# Reading an alanine-rich surface: a nanobody against an NTF2-family protein

## The site and the starting contacts

The target is a nuclear transport factor 2 family protein from *Microbispora rosea*; the sequence used here may be one domain of it. The patch in question poses an awkward chemical problem. Much of it is helix surface lined with alanines, whose tiny side chains offer a binder little to hold. Around them lie a few larger hydrophobic residues, some serines and a loop carrying negative charge. A binder has to cover the greasy parts closely while satisfying the polar and charged groups beside them.

The binder is a nanobody, a single antibody domain that meets its target mainly through three loops, CDR1, CDR2 and CDR3. Residues are numbered sequentially along each chain as shown.

Target sequence: MTTDNGSTDNGSIVRQALAALIATGDVDALASSLSDDFVHHRPDGTRTKADWLADVRAALVPLAGMQVEIRHLLADGDHVMMHSRRRLPGAGPEIAVVDIWRLDDGLIAEAWEIIEPVAEATGHLTWWEPAREGGLG

Starting nanobody: QVQLQESGGGLVQPGGSLRLSCAASGFTFSPLGMRWYRQAPGEEREFVAFINLNNGKTNYADSVKGRFTISRDNGKNTLYLQMNSLKPEDTAVYFCVAKFDIDDRSWGQGTQVTVSS

Co-folded model of the target and the binder:
């Protein structure tokens, strides 16, 4: 982002909504940043706005204190891509995450999320091999 | 330490207007949403109004919709509640509220609004 566009900047909208959620757990405020027809995609399925918000709310306690390091945040047109590392406190589990967000009229309308557990990442390099001990499920 | 300071309460006749203010300070990051709640004597605290500080979207309790307007100043940490067409039922202590932690809400001390003839 090369221009300070304040509150209408799609990258800033996404960054601020997620930072506030992580810091405060205010899921109702998060909901006000999403469009009414918001959908959230993962490789294993799609969630409606209501179902996704319920999942987020259920995760607040188990993810308390999660540290997030944003490695890349790229905005182009309607889409924002965020690549991050997330780790639970102490020597807890770590994941690499890619989130892609589509915004419409300043609201987050659609999301795609890919999560890679770091501890399992080496085994995933041979994803083409038949499932023998814990392959792709 | 987050501090929320309400002002603007007072005694007003039915049909009158008041504007409440809330100054927020002492935080290292802004919350995404801020709210007004109120508590009448012997009652539980009830939701009045909400504003998303990032996009300005608002929501109101049915009992105040059309009469109350939540707003904030541009680039400042001051929250307002404009109250018009006040009724005796609006008599309460009004609190501004923000959430800065998963387990905690920060509340102001409240400001008294009394609507009586």
């Amino acid at each position: 982002m090369t221009t300070d566009n304040g509150s209408t900047d799609n990258g800033s909208i996404v960054r601020q909504a997620l930072a506030a959620l992580i810091a405060t757990g205010d899921v109702d405020a998060l909901a006000s940043s999403l469009s009414d027809d918001f959908v959230h995609h993962r490789p294993d399925g799609t969630r409606t706005k209501a179902d996704w918000l319920a999942d987020v709310r259920a995760a607040l306690v188990p993810l308390a204190g999660m540290q997030v390091e944003i490695r890349h945040l790229l905005a182009d047109g309607d889409h924002v891509m965020m690549h991050s590392r997330r780790r639970l406190p102490g020597a807890g589990p770590e994941i690499a995450v890619v989130d892609i967000w589509r915004l419409d009229d300043g609201l987050i309308a659609e999301a795609w999320e890919i999560i890679e557990p770091v501890a399992e990442a080496t085994g995933h390099l041979t994803w083409w091999e038949p499932a023998r001990e814990g392959g792709l499920g | 330490q987050v501090q929320l300071q309400e002002s603007g309460g007072g005694l007003v006749q039915p049909g009158g207007s008041l504007r409440l203010s809330c100054a927020a300070s002492g935080f290292t990051f802004s919350p995404l949403g801020m709210r007004w709640y109120r508590q009448a004597p012997g009652e539980e605290r009830e939701f009045v109004a909400f504003i998303n500080l990032n996009n300005g979207k608002t929501n109101y309790a049915d009992s105040v919709k059309g009469r109350f307007t939540i707003s904030r100043d541009n680039g400042k940490n001051t929250l307002y509640l404009q109250m018009n067409s006040l009724k005796p039922e609006d008599t309460a202590v009004y609190f501004c509220v923000a959430k800065f932690d998963i387990d905690d809400r920060s509340w102001g001390q409240g400001t008294q609004v009394t609507v009586s003839s």

All structures and binding outcomes described here are computed estimates, and only experiments could confirm them.

In the starting model, CDR1 places Phe29 on the target's Ala23 and Thr24, and Leu32 on Ala20 and Ala29, while Arg35 forms a salt bridge with the target's Asp26. In CDR2, Phe50 covers Ala29 and Ser32, Asn52 hydrogen-bonds to Ser32 and Ser33, the Asn55 side chain hydrogen-bonds to the backbone of Ser32, Asn54 rests on Gln16, and Lys57 lies against Leu107. CDR3 adds Lys99, against Thr24 and Asp26, and Ile102, against Thr24. This design is the first template; any mutant predicted to improve on the template replaces it.

## CDR2 position 54, facing Gln16 and Ala17

The first mutant combines asparagine 54 to leucine with phenylalanine 100 to valine. Following this pair of mutations, the target is predicted to be bound better than by the template. Asn54 touches the target's Gln16; Leu54 keeps that contact and adds Ala17. In CDR3, Val100 sits only at the fringe of Ala23 and Thr24, as Phe100 did. A hydrophobic side chain plausibly suits the alanine surface better than a polar amide, but the two mutations arrive together and their shares cannot be separated. Both enter the template.

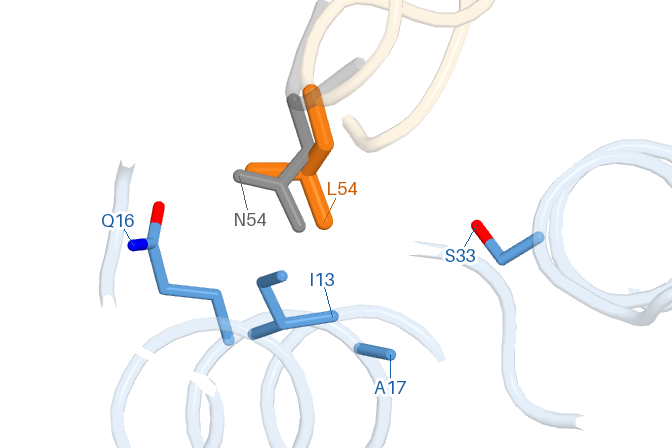
Asparagine 54 to leucine, with the old side chain in gray, the new one in orange and the target's Ile13, Gln16, Ala17 and Ser33 in blue. Here and below, any dashes link polar atoms that lie close in one sampled model; the text counts only contacts that most of the models share.

Next comes leucine 54 to tyrosine. Predicted engagement of the target by this mutant wanes sharply. Yet the modelled contacts are the same before and after: Gln16 and Ala17. They do not explain the drop. One possibility is that the larger, hydroxyl-bearing ring is harder to accommodate here than leucine. The template keeps Leu54.

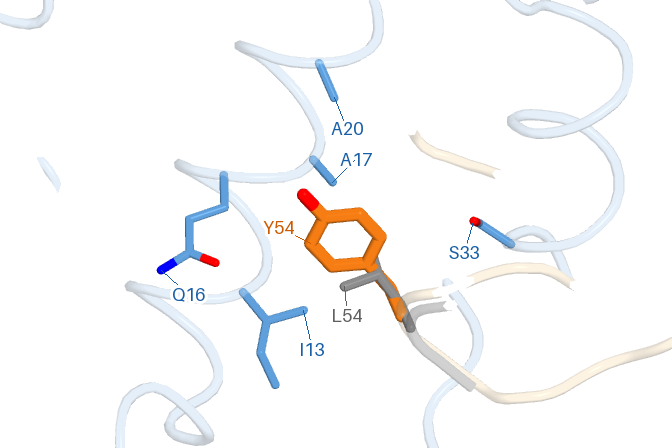
Leucine 54 to tyrosine, shown with the target's Ile13, Gln16, Ala17, Ala20 and Ser33.

## CDR1 and CDR3 around the helix and the acidic loop

In CDR1, serine 30 is changed to arginine. According to the prediction, this mutant binds the target better than the template. The contacts say little about why: both Ser30 and Arg30 only graze the target's Ala20, and no charged partner appears for the arginine. Nearby, Leu32 now also rests on Ala17, but whether that small shift matters is unclear. Arg30 joins the template.

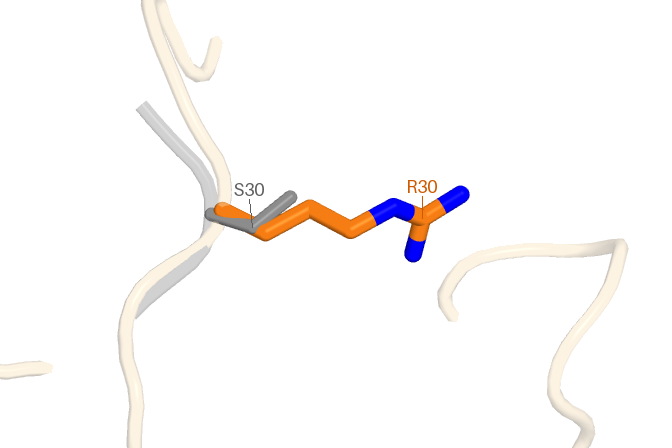
Serine 30 to arginine, where no target residue is close enough to be drawn.

In CDR3, lysine 99 is changed to arginine. Honestly, this mutant looks like a step backward in the prediction. In the template, the Lys99 side chain hydrogen-bonds to the backbone of Thr24 and lies against Gly25 and Asp26. Arg99 keeps the hydrogen bond and the contact with Asp26 but loses the one with Gly25. The positive charge is the same, so the likelier issue is the bulkier head group of arginine. Lys99 stays.

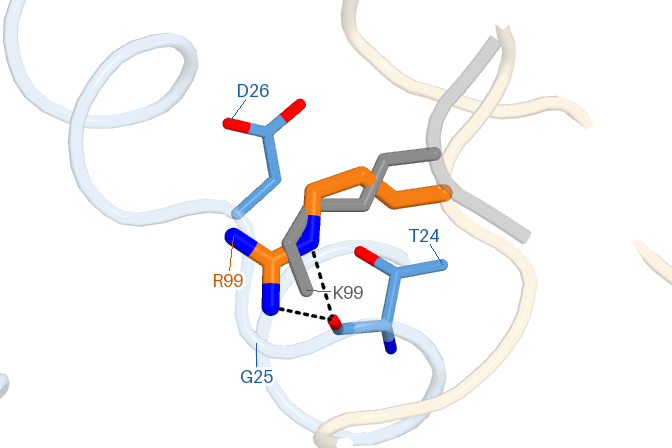
Lysine 99 to arginine, shown with the target's Thr24, Gly25 and Asp26.

Back in CDR1, the mutation is leucine 32 to serine. Predicted affinity for the target: worsened. Leu32 covers Ala17 and Ala29, whereas Ser32 of the binder makes only marginal contact with Ala20 and Ala29. The natural inference is that a small polar side chain gives up hydrophobic contact that this surface rewards. The template retains Leu32.

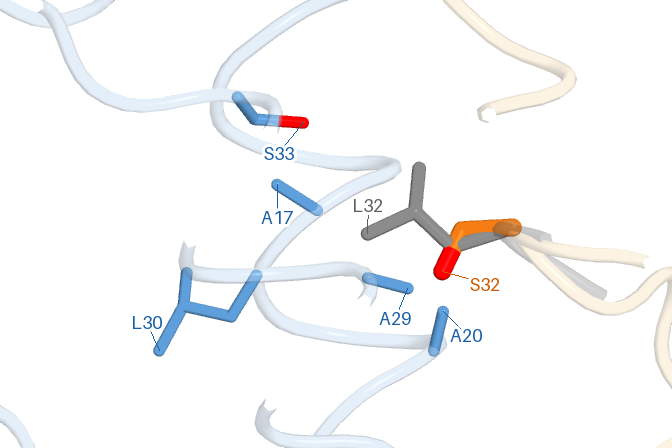
Leucine 32 to serine, shown with the target's Ala17, Ala20, Ala29, Leu30 and Ser33.

## The hydrophobic core and its edges: positions 50, 32, 57 and 29

Phenylalanine 50 to leucine tests the aromatic residue in CDR2. The mutant is likely to bind the target far less avidly than the template, by the model's estimate. Phe50 spans Ala29 and Ser32; Leu50 reaches only Ala29. Both side chains are hydrophobic, so the loss probably reflects leucine's smaller size and lack of a ring. Phe50 remains in the template.

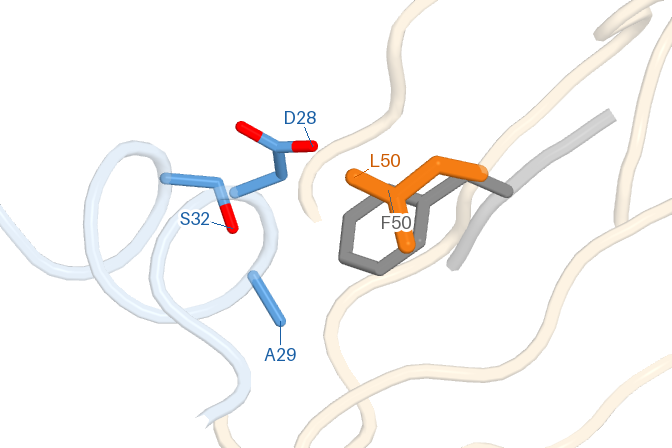
Phenylalanine 50 to leucine, shown with the target's Asp28, Ala29 and Ser32.

Position 32 returns with a gentler change, leucine to valine. Following this mutation, the target is predicted to be bound about as well as by the template. Leu32 sits on Ala17 and Ala29, while Val32 sits on Ala20 and Ala29, exchanging one alanine for another. The Lys99 side chain also gains a hydrogen bond to the backbone of Gly25. Unlike serine, valine is still hydrophobic, which may be why little is lost. With no gain to justify a change, Leu32 stays.

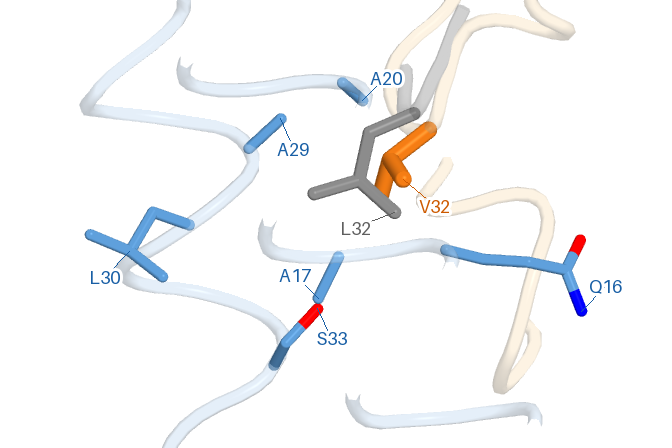
Leucine 32 to valine, shown with the target's Gln16, Ala17, Ala20, Ala29, Leu30 and Ser33.

At the far side of CDR2, lysine 57 is changed to arginine. Predicted engagement of the target persists essentially unchanged. Both residues lie against Leu107, and the Arg57 side chain adds hydrogen bonds to the backbone of Ser32 and Leu34. Those extra bonds bring no predicted benefit, and the contacts do not show why; a hydrogen bond in a model is not automatically a gain in affinity. Lys57 is kept.

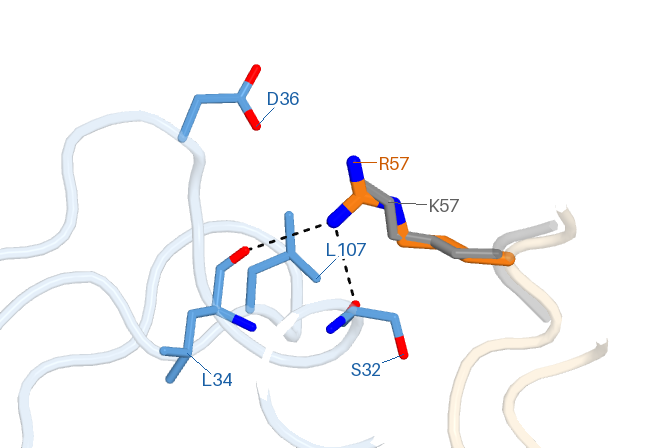
Lysine 57 to arginine, shown with the target's Ser32, Leu34, Asp36 and Leu107.

In CDR1, phenylalanine 29 is changed to tyrosine. According to the prediction, this mutant binds the target no differently from the template. Both rings rest on Ala23, and the added hydroxyl makes no listed contact of its own. It seems neither to help nor to hurt, and Phe29 stays.

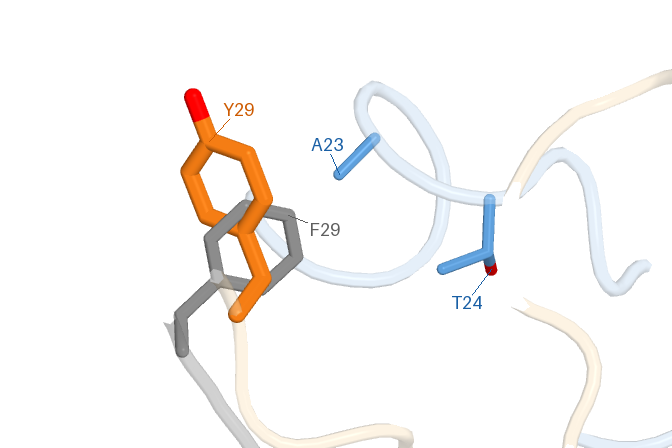
Phenylalanine 29 to tyrosine, shown with the target's Ala23 and Thr24.

## Charge and polarity: positions 35, 101, 54, 50 and 52

Two mutations now come together: arginine 35 to asparagine in CDR1 and aspartate 101 to threonine in CDR3. Honestly, the double mutant looks like a large step backward in the prediction. In the template, Arg35 forms its salt bridge with Asp26, while Asp101 lies at the margin of Ala23 and Thr24. The model finds no reliable placement for the mutant, so its new contacts cannot be read. Neutral asparagine cannot replace the salt bridge, which may account for much of the loss, but the pairing prevents a firm assignment. Neither mutation is kept.

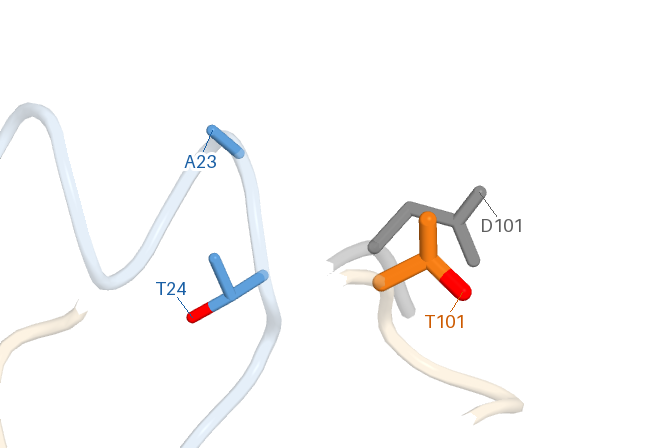
Aspartate 101 to threonine, shown with the target's Ala23 and Thr24.

Next, leucine 54 is changed to lysine. Predicted affinity for the target: much worsened. Leu54 in the current template rests on Ile13 and Gln16, and with lysine the model no longer settles on a trustworthy complex. A positive charge is probably a poor substitute for a greasy side chain beside Ile13. Leu54 stays.

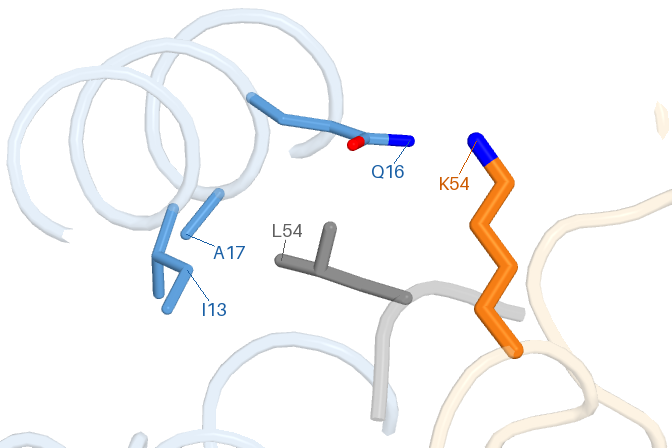
Leucine 54 to lysine, shown with the target's Ile13, Gln16 and Ala17.

Another pair follows: phenylalanine 50 to arginine and leucine 54 to phenylalanine. This double mutant is likely to bind the target far less avidly than the template, according to the model. The template's Phe50 covers Ala29 and Ser32, and its Leu54 covers Ile13 and Gln16; the mutant yields no dependable arrangement to compare. Putting a charge where Phe50 meets Ala29 is a plausible source of trouble, but the effect of phenylalanine at 54 is not isolated. Both positions revert to the template.

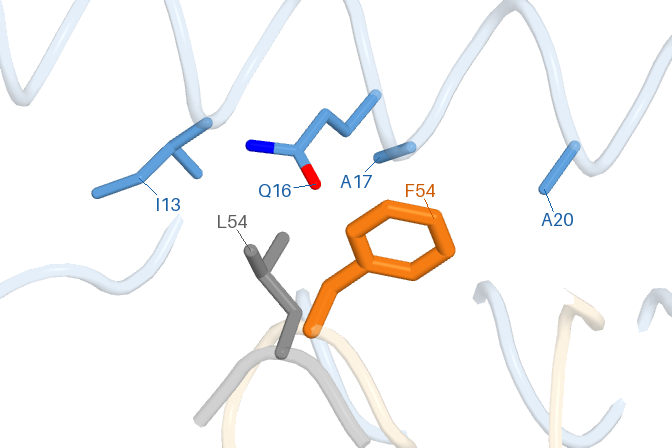
Leucine 54 to phenylalanine, laid onto the earlier design's pose, with the target's Ile13, Gln16, Ala17 and Ala20.

Asparagine 52 to aspartate is a small change in size but not in charge. Following this mutation, the target is predicted to be bound far worse than by the template. The Asn52 side chain hydrogen-bonds to the backbone of Ala29 and to Ser32 and Ser33. No convincing placement emerges for the aspartate mutant. Since the two side chains are nearly the same size, the added negative charge is the likely culprit. Asn52 remains.

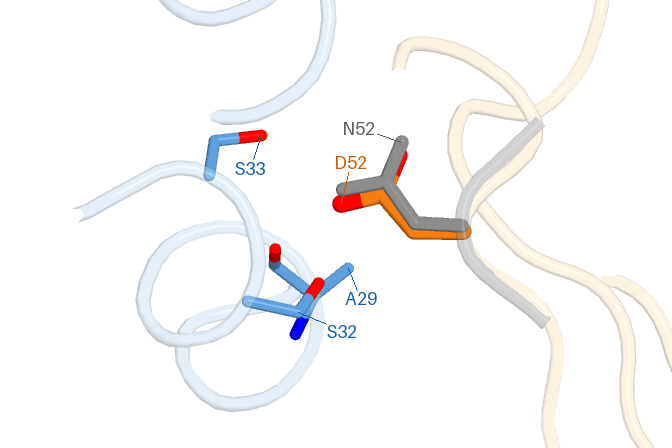
Asparagine 52 to aspartate, laid onto the earlier design's pose, with the target's Ala29, Ser32 and Ser33.

## Revisiting the loops: positions 101, 33, 35, 50, 54 and 29

In CDR3, aspartate 101 is changed to serine. Predicted engagement of the target intensifies. Contact barely changes: like Asp101, Ser101 only skirts Ala23 and Thr24. The gain may come from removing a negative charge near a target loop that contains the equally negative Asp26, though the contacts do not prove it. Ser101 enters the template.

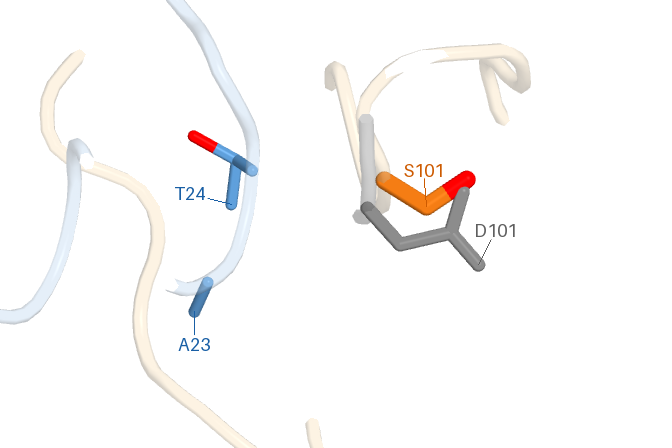
Aspartate 101 to serine, shown with the target's Ala23 and Thr24.

CDR1 then receives glycine 33 to histidine together with arginine 35 to lysine. According to the prediction, this double mutant binds the target far worse than the template. Gly33 lies at the edge of Asp26 and Ala29, and Arg35 holds the salt bridge with Asp26. Again the model offers no reliable complex. Lysine preserves the positive charge, so loss of charge is not the explanation; histidine's bulk in place of glycine may be, but the two effects remain entangled. The template is unchanged.

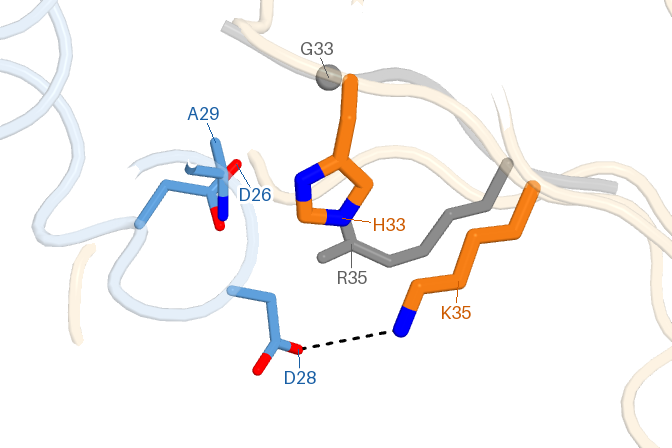
Glycine 33 to histidine and arginine 35 to lysine, shown with the target's Asp26, Asp28 and Ala29.

The following mutant pairs phenylalanine 50 to leucine with leucine 54 to valine. Honestly, it looks like a step backward in the prediction. Leu50 again keeps Ala29 but loses Ser32, while Val54 holds the same Ile13 and Gln16 as Leu54. Leu32 picks up Ala20 and Leu30, without rescuing the design. Phenylalanine 50 to leucine was also unfavorable alone in an earlier template, so it probably contributes here; valine 54 remains unjudged. Phe50 and Leu54 stay.

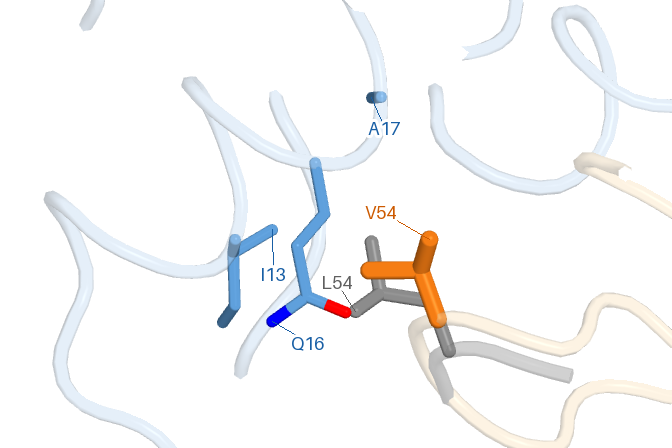
Leucine 54 to valine, shown with the target's Ile13, Gln16 and Ala17.

At position 29, phenylalanine is changed to isoleucine. Predicted affinity for the target: improved. Phe29 rests on Ala19, Ala20 and Ala23, and Ile29 keeps only Ala19 and Ala23. Asn52 also loses its hydrogen bond to the backbone of Ala29. Contacts alone would therefore not predict a gain; perhaps a compact aliphatic side chain suits the small alanines better than a ring. Ile29 joins the template.

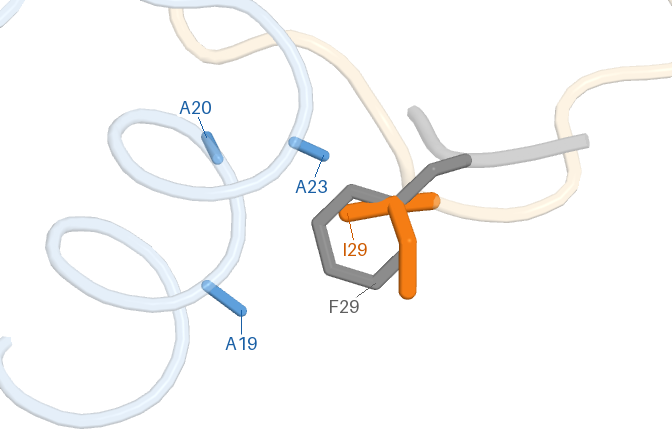
Phenylalanine 29 to isoleucine, shown with the target's Ala19, Ala20 and Ala23.

Isoleucine 29 to glycine then strips the side chain away. This mutant is likely to bind the target less avidly than the template, by the model's estimate. Ile29 covers Ala19 and Ala23; Gly29 keeps no steady contact with the target. The loss of hydrophobic contact is the simplest inference. Ile29 stays.

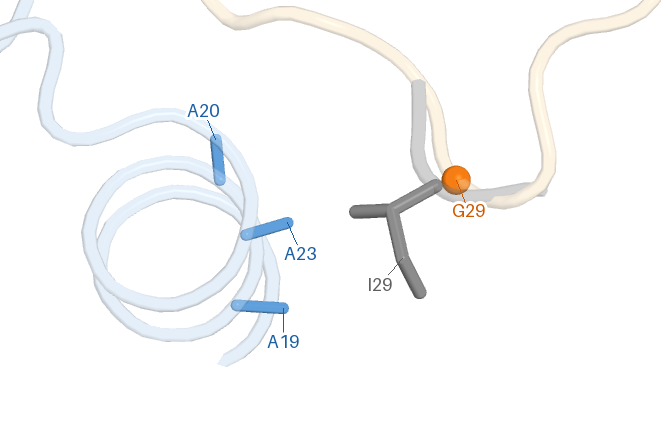
Isoleucine 29 to glycine, shown with the target's Ala19, Ala20 and Ala23.

## The complete interface and what it asks for

The overall best design is the template with Ile29, Arg30, Leu54, Val100 and Ser101. It is predicted to bind far better than the starting nanobody, and its modelled interface is confident.

Final nanobody: QVQLQESGGGLVQPGGSLRLSCAASGFTIRPLGMRWYRQAPGEEREFVAFINLLNGKTNYADSVKGRFTISRDNGKNTLYLQMNSLKPEDTAVYFCVAKVSIDDRSWGQGTQVTVSS

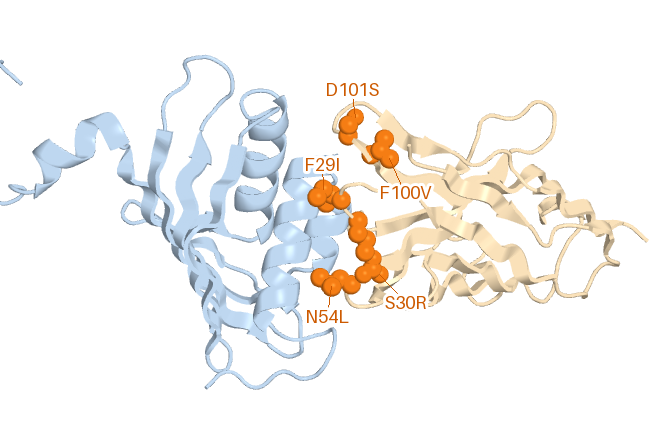
The whole final complex, with the target in pale blue, the binder in pale orange and the side chains that differ from the start as orange spheres.

The predictions favor hydrophobic side chains over the alanine-rich surface, each with its own preferred shape. Position 50 wants phenylalanine, and leucine is a poor replacement. Position 32 accepts leucine or valine but not serine. At 29, isoleucine is favored over phenylalanine, tyrosine matches phenylalanine, and glycine gives up the contact. At 54, leucine is favored over tyrosine and lysine; its advantage over asparagine is less certain, because valine 100 arrived with it.

The polar contacts call for more exact chemistry. Asn52 should stay neutral, since aspartate is predicted to be very damaging. Lys99 is favored over arginine, whereas lysine and arginine seem interchangeable at 57. Arg35, with its salt bridge to the target's Asp26, is best kept, although both of its replacements were tried alongside other mutations. Asn55, bonded to the backbone of Ser32, and Ile102, which pairs backbone to backbone with Thr24 and covers Leu60 and Ala64, were never varied; keeping them is caution rather than a tested lesson.

At the margins, arginine 30 and serine 101 are favored for reasons the contacts do not reveal. For this target, the predictions advise against shrinking the hydrophobic anchors, placing charge among them, or assuming that an extra modelled hydrogen bond will strengthen binding.